Researcher: The target is bacterial 2-amino-4-hydroxy-6-hydroxymethyldihydropteridine diphosphokinase, an enzyme of folate synthesis, and the binder is a nanobody.

Target sequence: MIFIGLGSSVGDAQAYFDQAQKLLKISSIEVLQQSKPLRNPPQGGVAKNEFTNAVWEIAFPETKWEKINWILLPKWRREKLKALKLLKILQSCENVCARSREKRWDDRTLDLDILMFHAIRINSHHLTIPHPLIPERNFVLLPWQELVDKNFEIPKFGKISDLIQRLND

Starting nanobody: QVQLVESGGGLVQAGGSLRLSCTASGRTDLIKAMAWFRQAPGKEREFLATVDNLIGLKYYMDSVKGRFTISRDKGKNTVYLQMDSLKPEDTAVYYCTASVGKTAQDAYWGQGTQVTVSS

Where on the enzyme does it sit?

Modeller: On a helical surface and the loop that follows it. The nanobody's CDR2 covers target residues including Leu23, Ile89, Ser92 and Val96, while CDR1 and CDR3 meet around the target's Arg99. Lys102 in CDR3 forms salt bridges with the target's Glu94 and Asp111. Numbering is sequential along each chain and follows no antibody scheme. Every structure and binding effect here comes from computational prediction, not measurement.

Researcher: What happens with K32H in CDR1, I55M in CDR2 and T103V in CDR3?

Modeller: The mutant scores far below the starting design. Originally, the backbone of Lys32 hydrogen-bonds to target Asn95, Ile55 rests against target Ile89 and Ser92, and Thr103 grazes target Asp107. The mutant has no reliable placement, so its contacts can't show which mutation is responsible.

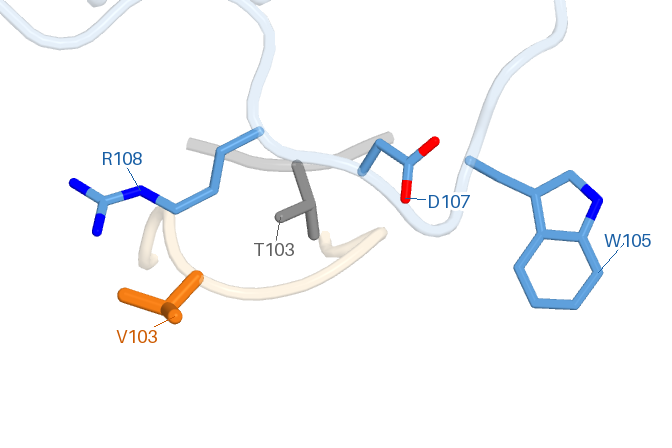
T103V overlaid on the earlier pose near target Trp105, Asp107 and Arg108, with the old side chain gray, the new one orange and target residues blue. Dashes in these pictures mark polar contacts in a single prediction; the text counts only contacts that most of the models share.

Researcher: And K32R with D52I and L54R in CDR2?

Modeller: Predicted affinity is much lower, and the binding position is uncertain. Isoleucine cannot make Asp52's side-chain hydrogen bond to target Ser92, and arginine puts a charge where Leu54 lay against target Gln91. Either could contribute, as could the change at 32.

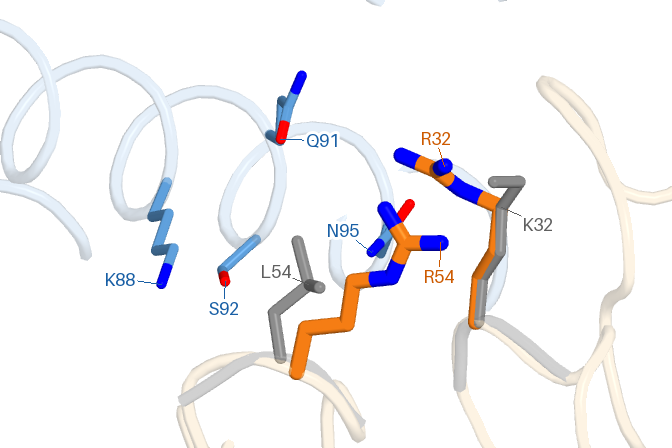
L54R and K32R overlaid on the earlier pose, with target Lys88, Gln91, Ser92 and Asn95.

Researcher: How about I55L, T103V and A104S?

Modeller: This comes out far behind in the prediction, with no dependable pose. Ala104 in CDR3 had no steady contact and Thr103 only a faint one. Moving the branch of Ile55 might spoil its fit against target Ile89, though that mutation isn't isolated.

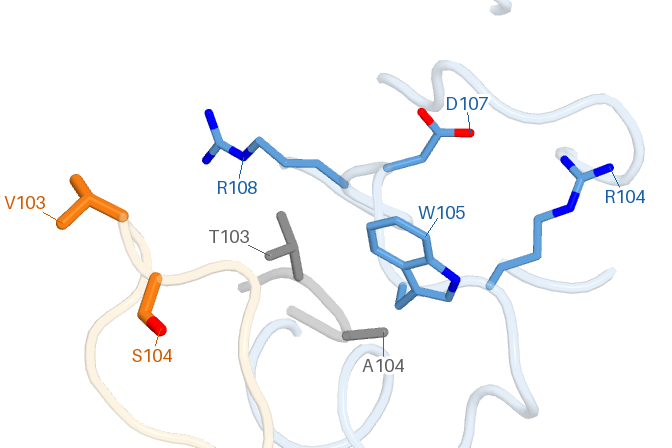
T103V and A104S overlaid on the earlier pose, with target Arg104, Trp105, Asp107 and Arg108.

Researcher: What does A107R in CDR3 do alone?

Modeller: Predicted affinity is about the same, so the starting design stays. Alanine only brushes target Arg99, whereas arginine lies against it and hydrogen-bonds to its backbone. Perhaps the cost of bringing like charges together offsets the added contact.

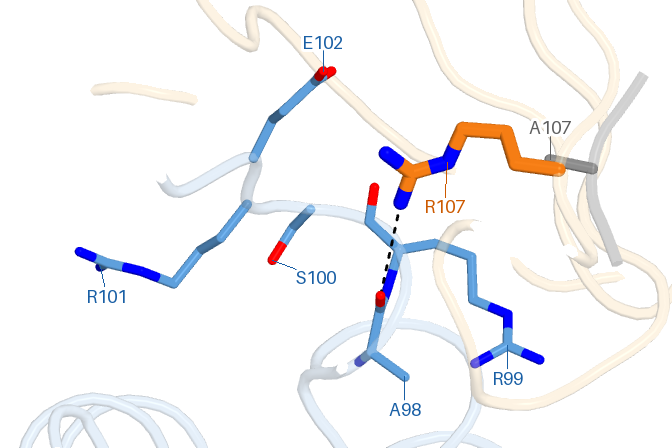
A107R beside the target stretch from Ala98 to Glu102.

Researcher: And A33K in CDR1?

Modeller: It is predicted to impair binding severely. Ala33 tucks against target Asn95 and Arg99, and with lysine the nanobody finds no convincing position. A long, positive side chain probably lacks room there and may be repelled by the arginine.

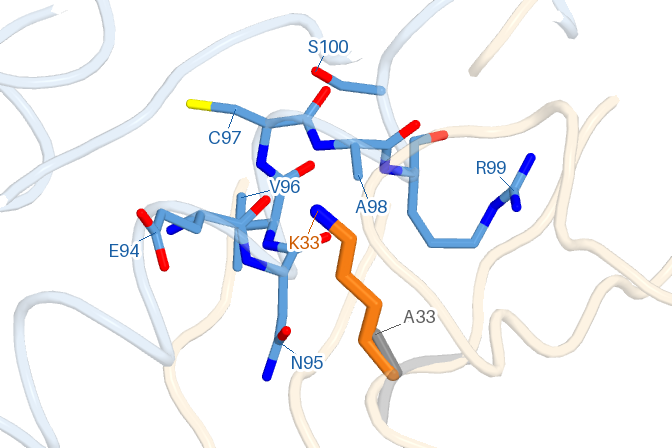
A33K overlaid on the earlier pose, with target residues Glu94 to Ser100.

Researcher: What about D52S, L57N and A104M?

Modeller: The mutant scores far below the starting design and has no trustworthy pose. Leu57 in CDR2 covers target Leu23, Ile26, Ser92, Cys93 and Val96, a largely nonpolar patch that asparagine would suit poorly. Shortening Asp52 may also break its bond to Ser92, so the causes can't be separated.

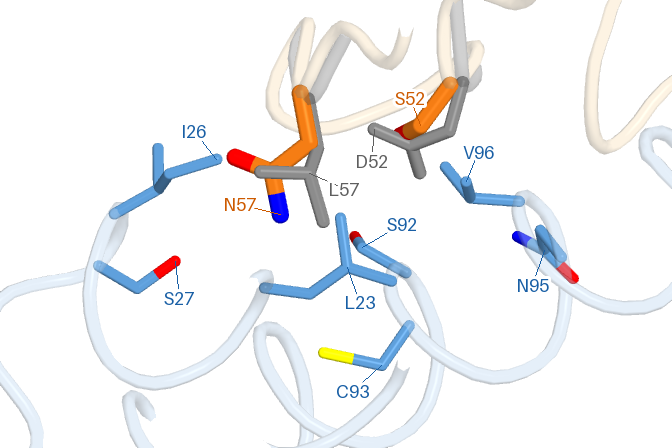
L57N and D52S overlaid on the earlier pose, with target Leu23, Ile26, Ser92, Asn95 and Val96.

Researcher: How do S99G, T103H and A104S, all in CDR3, fare?

Modeller: Predicted affinity is higher, and this becomes the best design so far. Gly99 gives up most of serine's contact with target Arg99, but the backbones of His103 and Ser104 now hydrogen-bond to that arginine. Ser104 also bonds to the backbone of target Lys103 and Arg104, and the nanobody's Lys102 gains a backbone bond to target Thr109. Glycine's flexibility may help CDR3 settle against the target loop, but the credit belongs to the set.

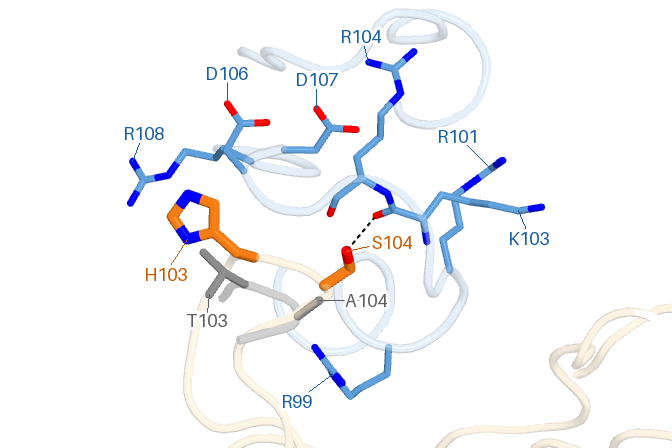
A104S and T103H with target Arg99, Lys103, Arg104 and Asp107.

Researcher: From that design, what does H103Y do?

Modeller: It comes out ahead in the prediction and is carried forward as the best design so far. The backbone bond at 103 switches from target Arg99 to target Lys103. Tyrosine also lies against target Arg108 and Asp111 and hydrogen-bonds to the aspartate, which suggests that its reach and hydroxyl both help. The nanobody's Thr50 gains bonds to target Ser100 and the Arg99 backbone, although the backbone bonds from its Lys102 to target Thr109 and from its Ser104 to target Arg99 are lost.

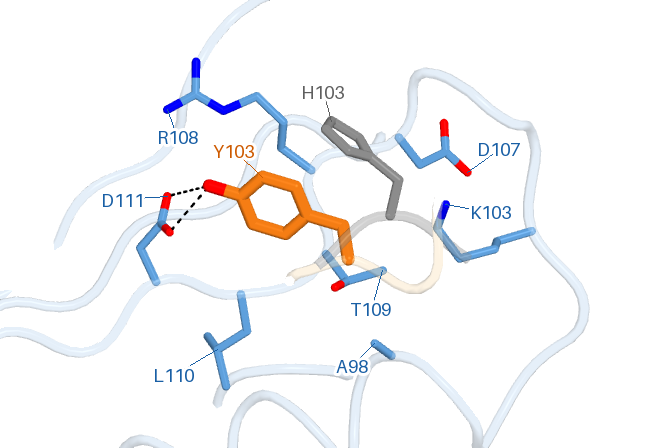
H103Y with target Lys103, Arg108, Thr109 and Asp111.

Researcher: What about D52N, L54V and S104R?

Modeller: Together they are predicted to impair binding greatly, and no clear pose emerges. In the best design so far, Asp52 hydrogen-bonds to target Ser92 and Asn95, Leu54 leans on target Lys88 and Gln91, and Ser104 bonds to the backbone of target Ala98. Losing a charge, shortening a side chain and adding bulk could each disturb this arrangement.

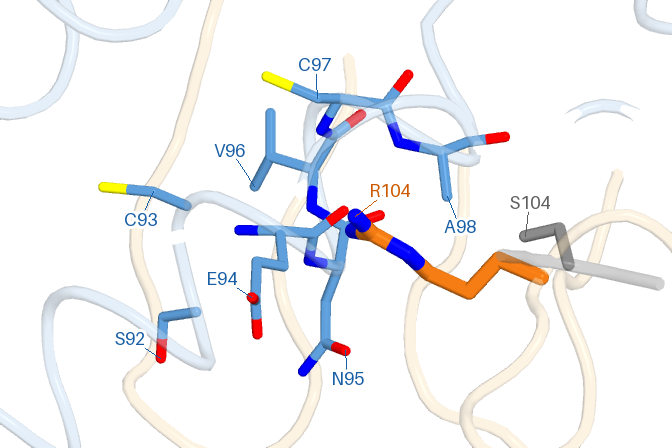
S104R overlaid on the earlier pose, with target residues Ser92 to Ala98.

Researcher: And T97S, G99S and S104R in CDR3?

Modeller: Predicted affinity is much lower. Ser97 keeps threonine's hydrogen bond to target Arg99, and Ser99 regains contact with that arginine. The new Arg104 leaves target Ala98 for target Glu102, Lys103 and Trp105. Meanwhile, the nanobody's framework loses Arg45's salt bridge to Glu102 and Phe37's contact with target Arg101. The larger residues may displace the target loop, trading useful contacts for poorer ones.

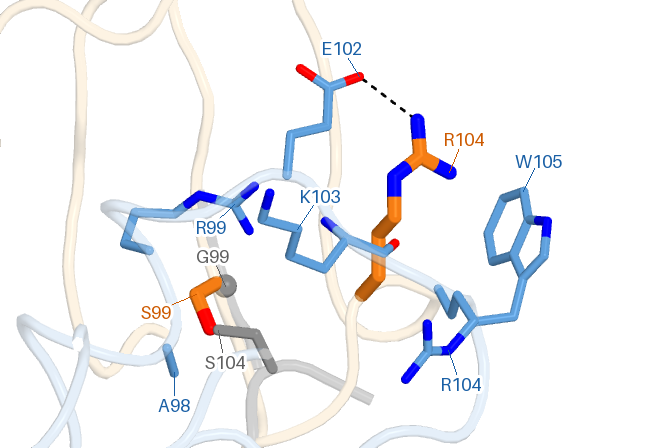
S104R and G99S, with the old binder overlaid on the new pose, near target Ala98, Arg99, Glu102 and Trp105.

Researcher: What does Y103S do by itself?

Modeller: It scores below the best design so far. Serine makes a backbone bond to target Arg99 but loses tyrosine's contacts with target Arg108 and Asp111. The nanobody's Thr50 lets go of Arg99, and its Lys102 ends up near the like-charged Arg108. A hydroxyl seems insufficient without the ring that gives it reach.

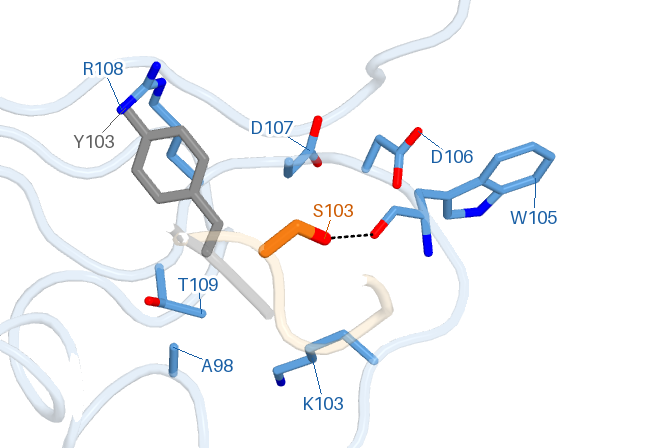
Y103S with target Ala98, Lys103, Asp107 and Arg108.

Researcher: How about A35L in CDR1 with L54I and I55T?

Modeller: This falls far behind in the prediction, with no secure placement. Ala35 only skims target Arg99, and leucine might crowd it. The other mutations reshape the side chain facing target Lys88 and Gln91 and put a polar group beside target Ile89. Their individual effects are unknown.

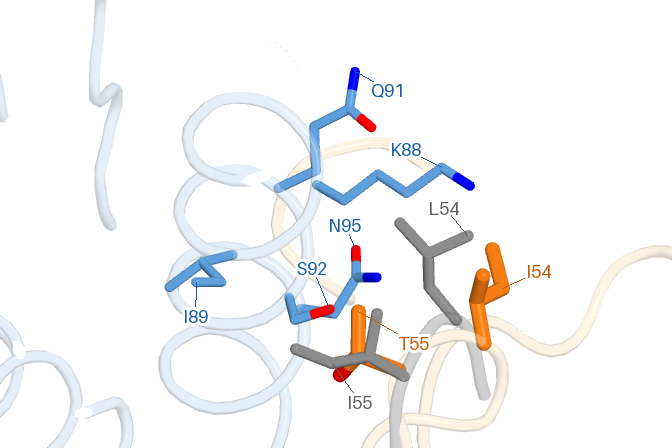
L54I and I55T overlaid on the earlier pose, with target Lys88, Ile89, Gln91 and Ser92.

Researcher: And I55V, Y103S and S104P?

Modeller: Predicted affinity is lower. Val55 touches target Lys88 instead of Ile89 and Ser92. Pro104 leaves target Ala98 to rest on target Arg101, Glu102 and Thr109, while Ser103 again misses target Asp111. The nanobody's Thr50 loses its bonds to target Arg99 and Ser100. Y103S is unfavorable alone, so the other mutations need not be harmful, but they don't rescue it.

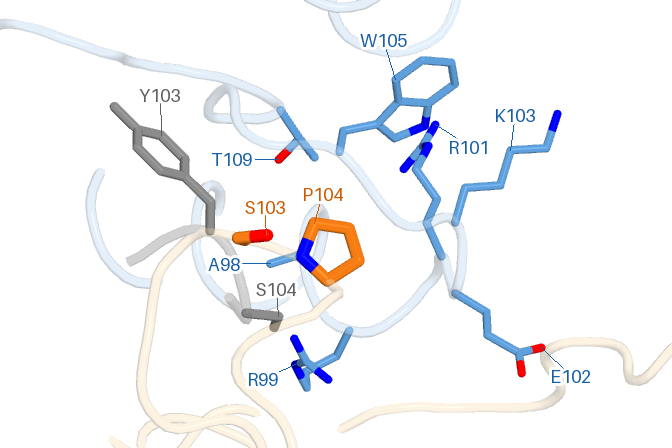
Y103S and S104P with target Ala98, Arg99, Arg101, Glu102 and Thr109.

Researcher: What happens with Y59K in CDR2?

Modeller: The mutant scores far below the best design so far and cannot be placed with confidence. Tyr59 spreads across target Gln19, Lys22, Leu23 and Val96. Lysine lacks that broad ring and brings a positive charge toward Lys22, both plausible reasons for the loss.

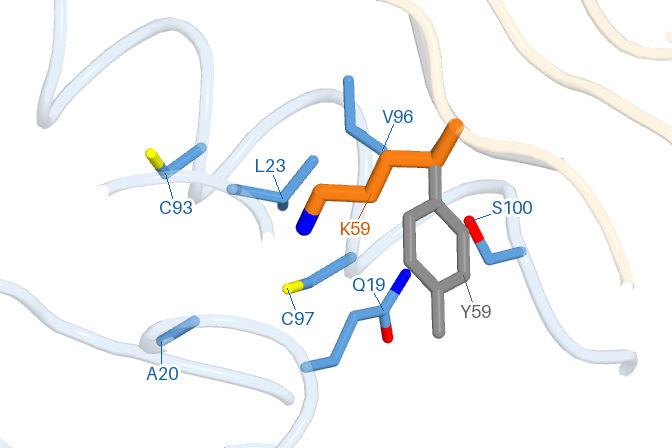
Y59K overlaid on the earlier pose, with target Gln19, Leu23, Val96 and Ser100.

Researcher: What about Y59A, Y103M and A107P?

Modeller: They are predicted to impair binding sharply. Ala59 hardly reaches target Gln19, Leu23 and Val96, Met103 only grazes target Arg104, and Pro107 adds just faint contacts. The nanobody's Thr50 also loses its bonds to target Arg99 and Ser100. Removing both tyrosines probably loosens separate parts of the interface at once.

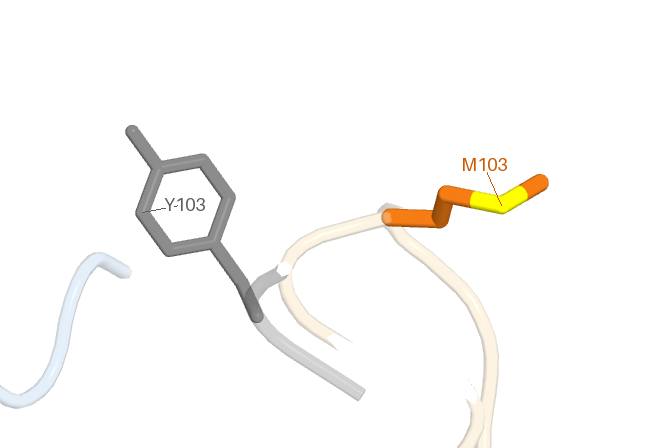
Y103M, with the old binder overlaid on the new pose and no target residue close enough to be drawn.

Researcher: And L54F alone?

Modeller: It comes out behind in the prediction. Phenylalanine keeps leucine's contact with target Gln91 but not with Lys88, and the nearby Asp52 of the nanobody loses its bond to target Asn95. The rigid ring seems to fit this helical surface less well.

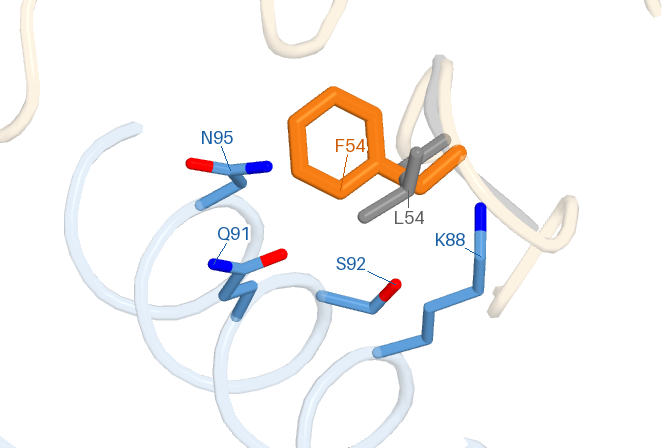
L54F with target Lys88, Gln91, Ser92 and Asn95.

Researcher: How do D52N, Y59W and S104T fare?

Modeller: Predicted affinity is far lower, and the pose is unresolved. Each mutation looks conservative, yet each alters a contact: Asp52's with target Ser92 and Asn95, Tyr59's around target Leu23, and Ser104's with target Ala98. Which matters most is unclear.

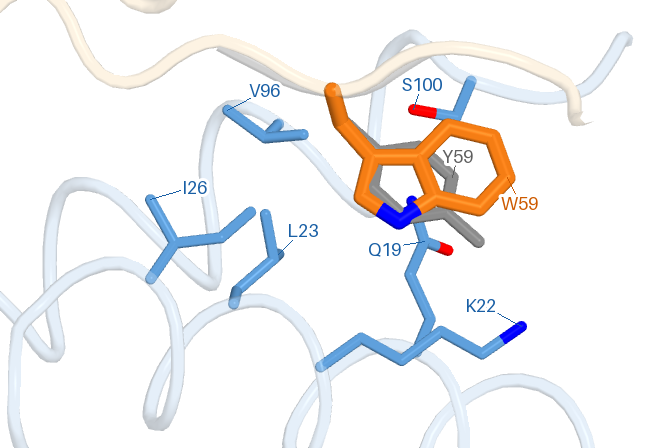
Y59W overlaid on the earlier pose, with target Gln19, Lys22, Leu23 and Val96.

Researcher: And Y59A, G99K and S104Q?

Modeller: This scores far below the best design so far. The nanobody shifts, with Ala59 retaining target Val96 but losing the rest of tyrosine's patch, and Gln104 finding no steady partner. Lys99 reaches target Asn95 and Trp105, and the framework's Glu44 forms a salt bridge with target Lys103. These gains apparently don't make up for the losses, which include the CDR1 contacts of Lys32 with Asn95 and of Ala33 with target Arg99.

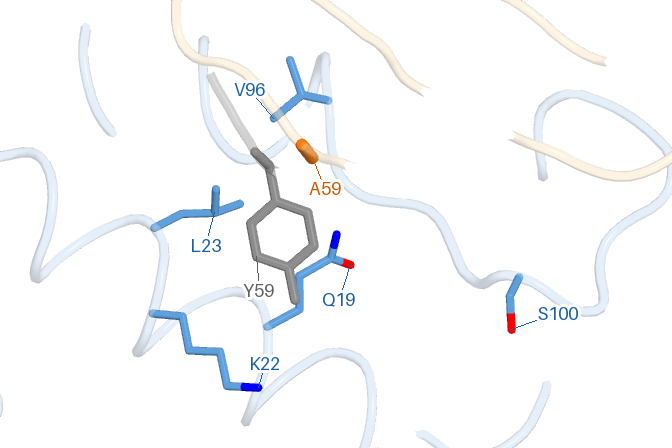
Y59A with target Gln19, Lys22, Leu23, Val96 and Ser100.

Researcher: Which design is best overall?

Modeller: The one carrying S99G, T103Y and A104S relative to the start. Its predicted affinity is much higher than the starting design's, and its modelled interface is confident.

Final nanobody: QVQLVESGGGLVQAGGSLRLSCTASGRTDLIKAMAWFRQAPGKEREFLATVDNLIGLKYYMDSVKGRFTISRDKGKNTVYLQMDSLKPEDTAVYYCTAGVGKYSQDAYWGQGTQVTVSS

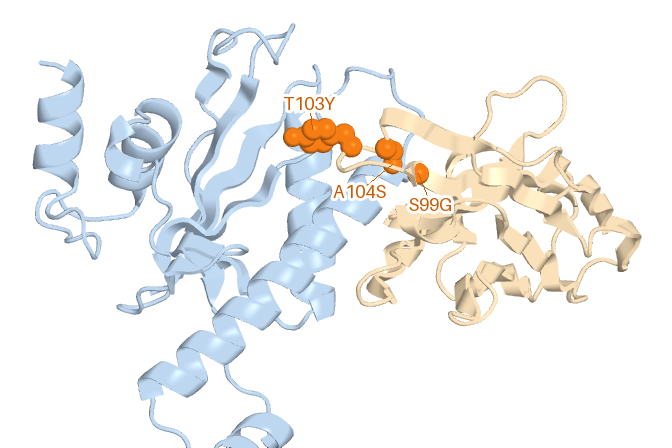
The final complex, with the target pale blue, the nanobody pale orange and side chains that differ from the start as orange spheres.

Researcher: So what does this target want from a binder?

Modeller: On the helices, the predictions favor a close-fitting CDR2: Tyr59 across target Gln19, Lys22, Leu23 and Val96, and Leu54 against target Lys88 and Gln91. Nonpolar Ile55 and Leu57 and hydrogen-bonding Asp52 look worth keeping too, though they change only in combinations.

Around target Arg99, they favor a small Ala33, with Thr50 and Thr97 supplying hydrogen bonds. In CDR3, they favor Tyr103 reaching target Arg108 and Asp111, beside Lys102 and its salt bridges. The small Gly99 and Ser104 belong to the preferred design, although neither is tested alone. The framework helps hold the target loop, with Phe37 against target Arg101 and Arg45 paired with target Glu102.

The predictions argue against lysine at nanobody positions 33 or 59, phenylalanine at 54 and serine at 103, and less directly against bulky residues at 99 or 104. Extra contacts alone are not enough, and a mutation is best judged also by whether the rest of the modelled interface holds.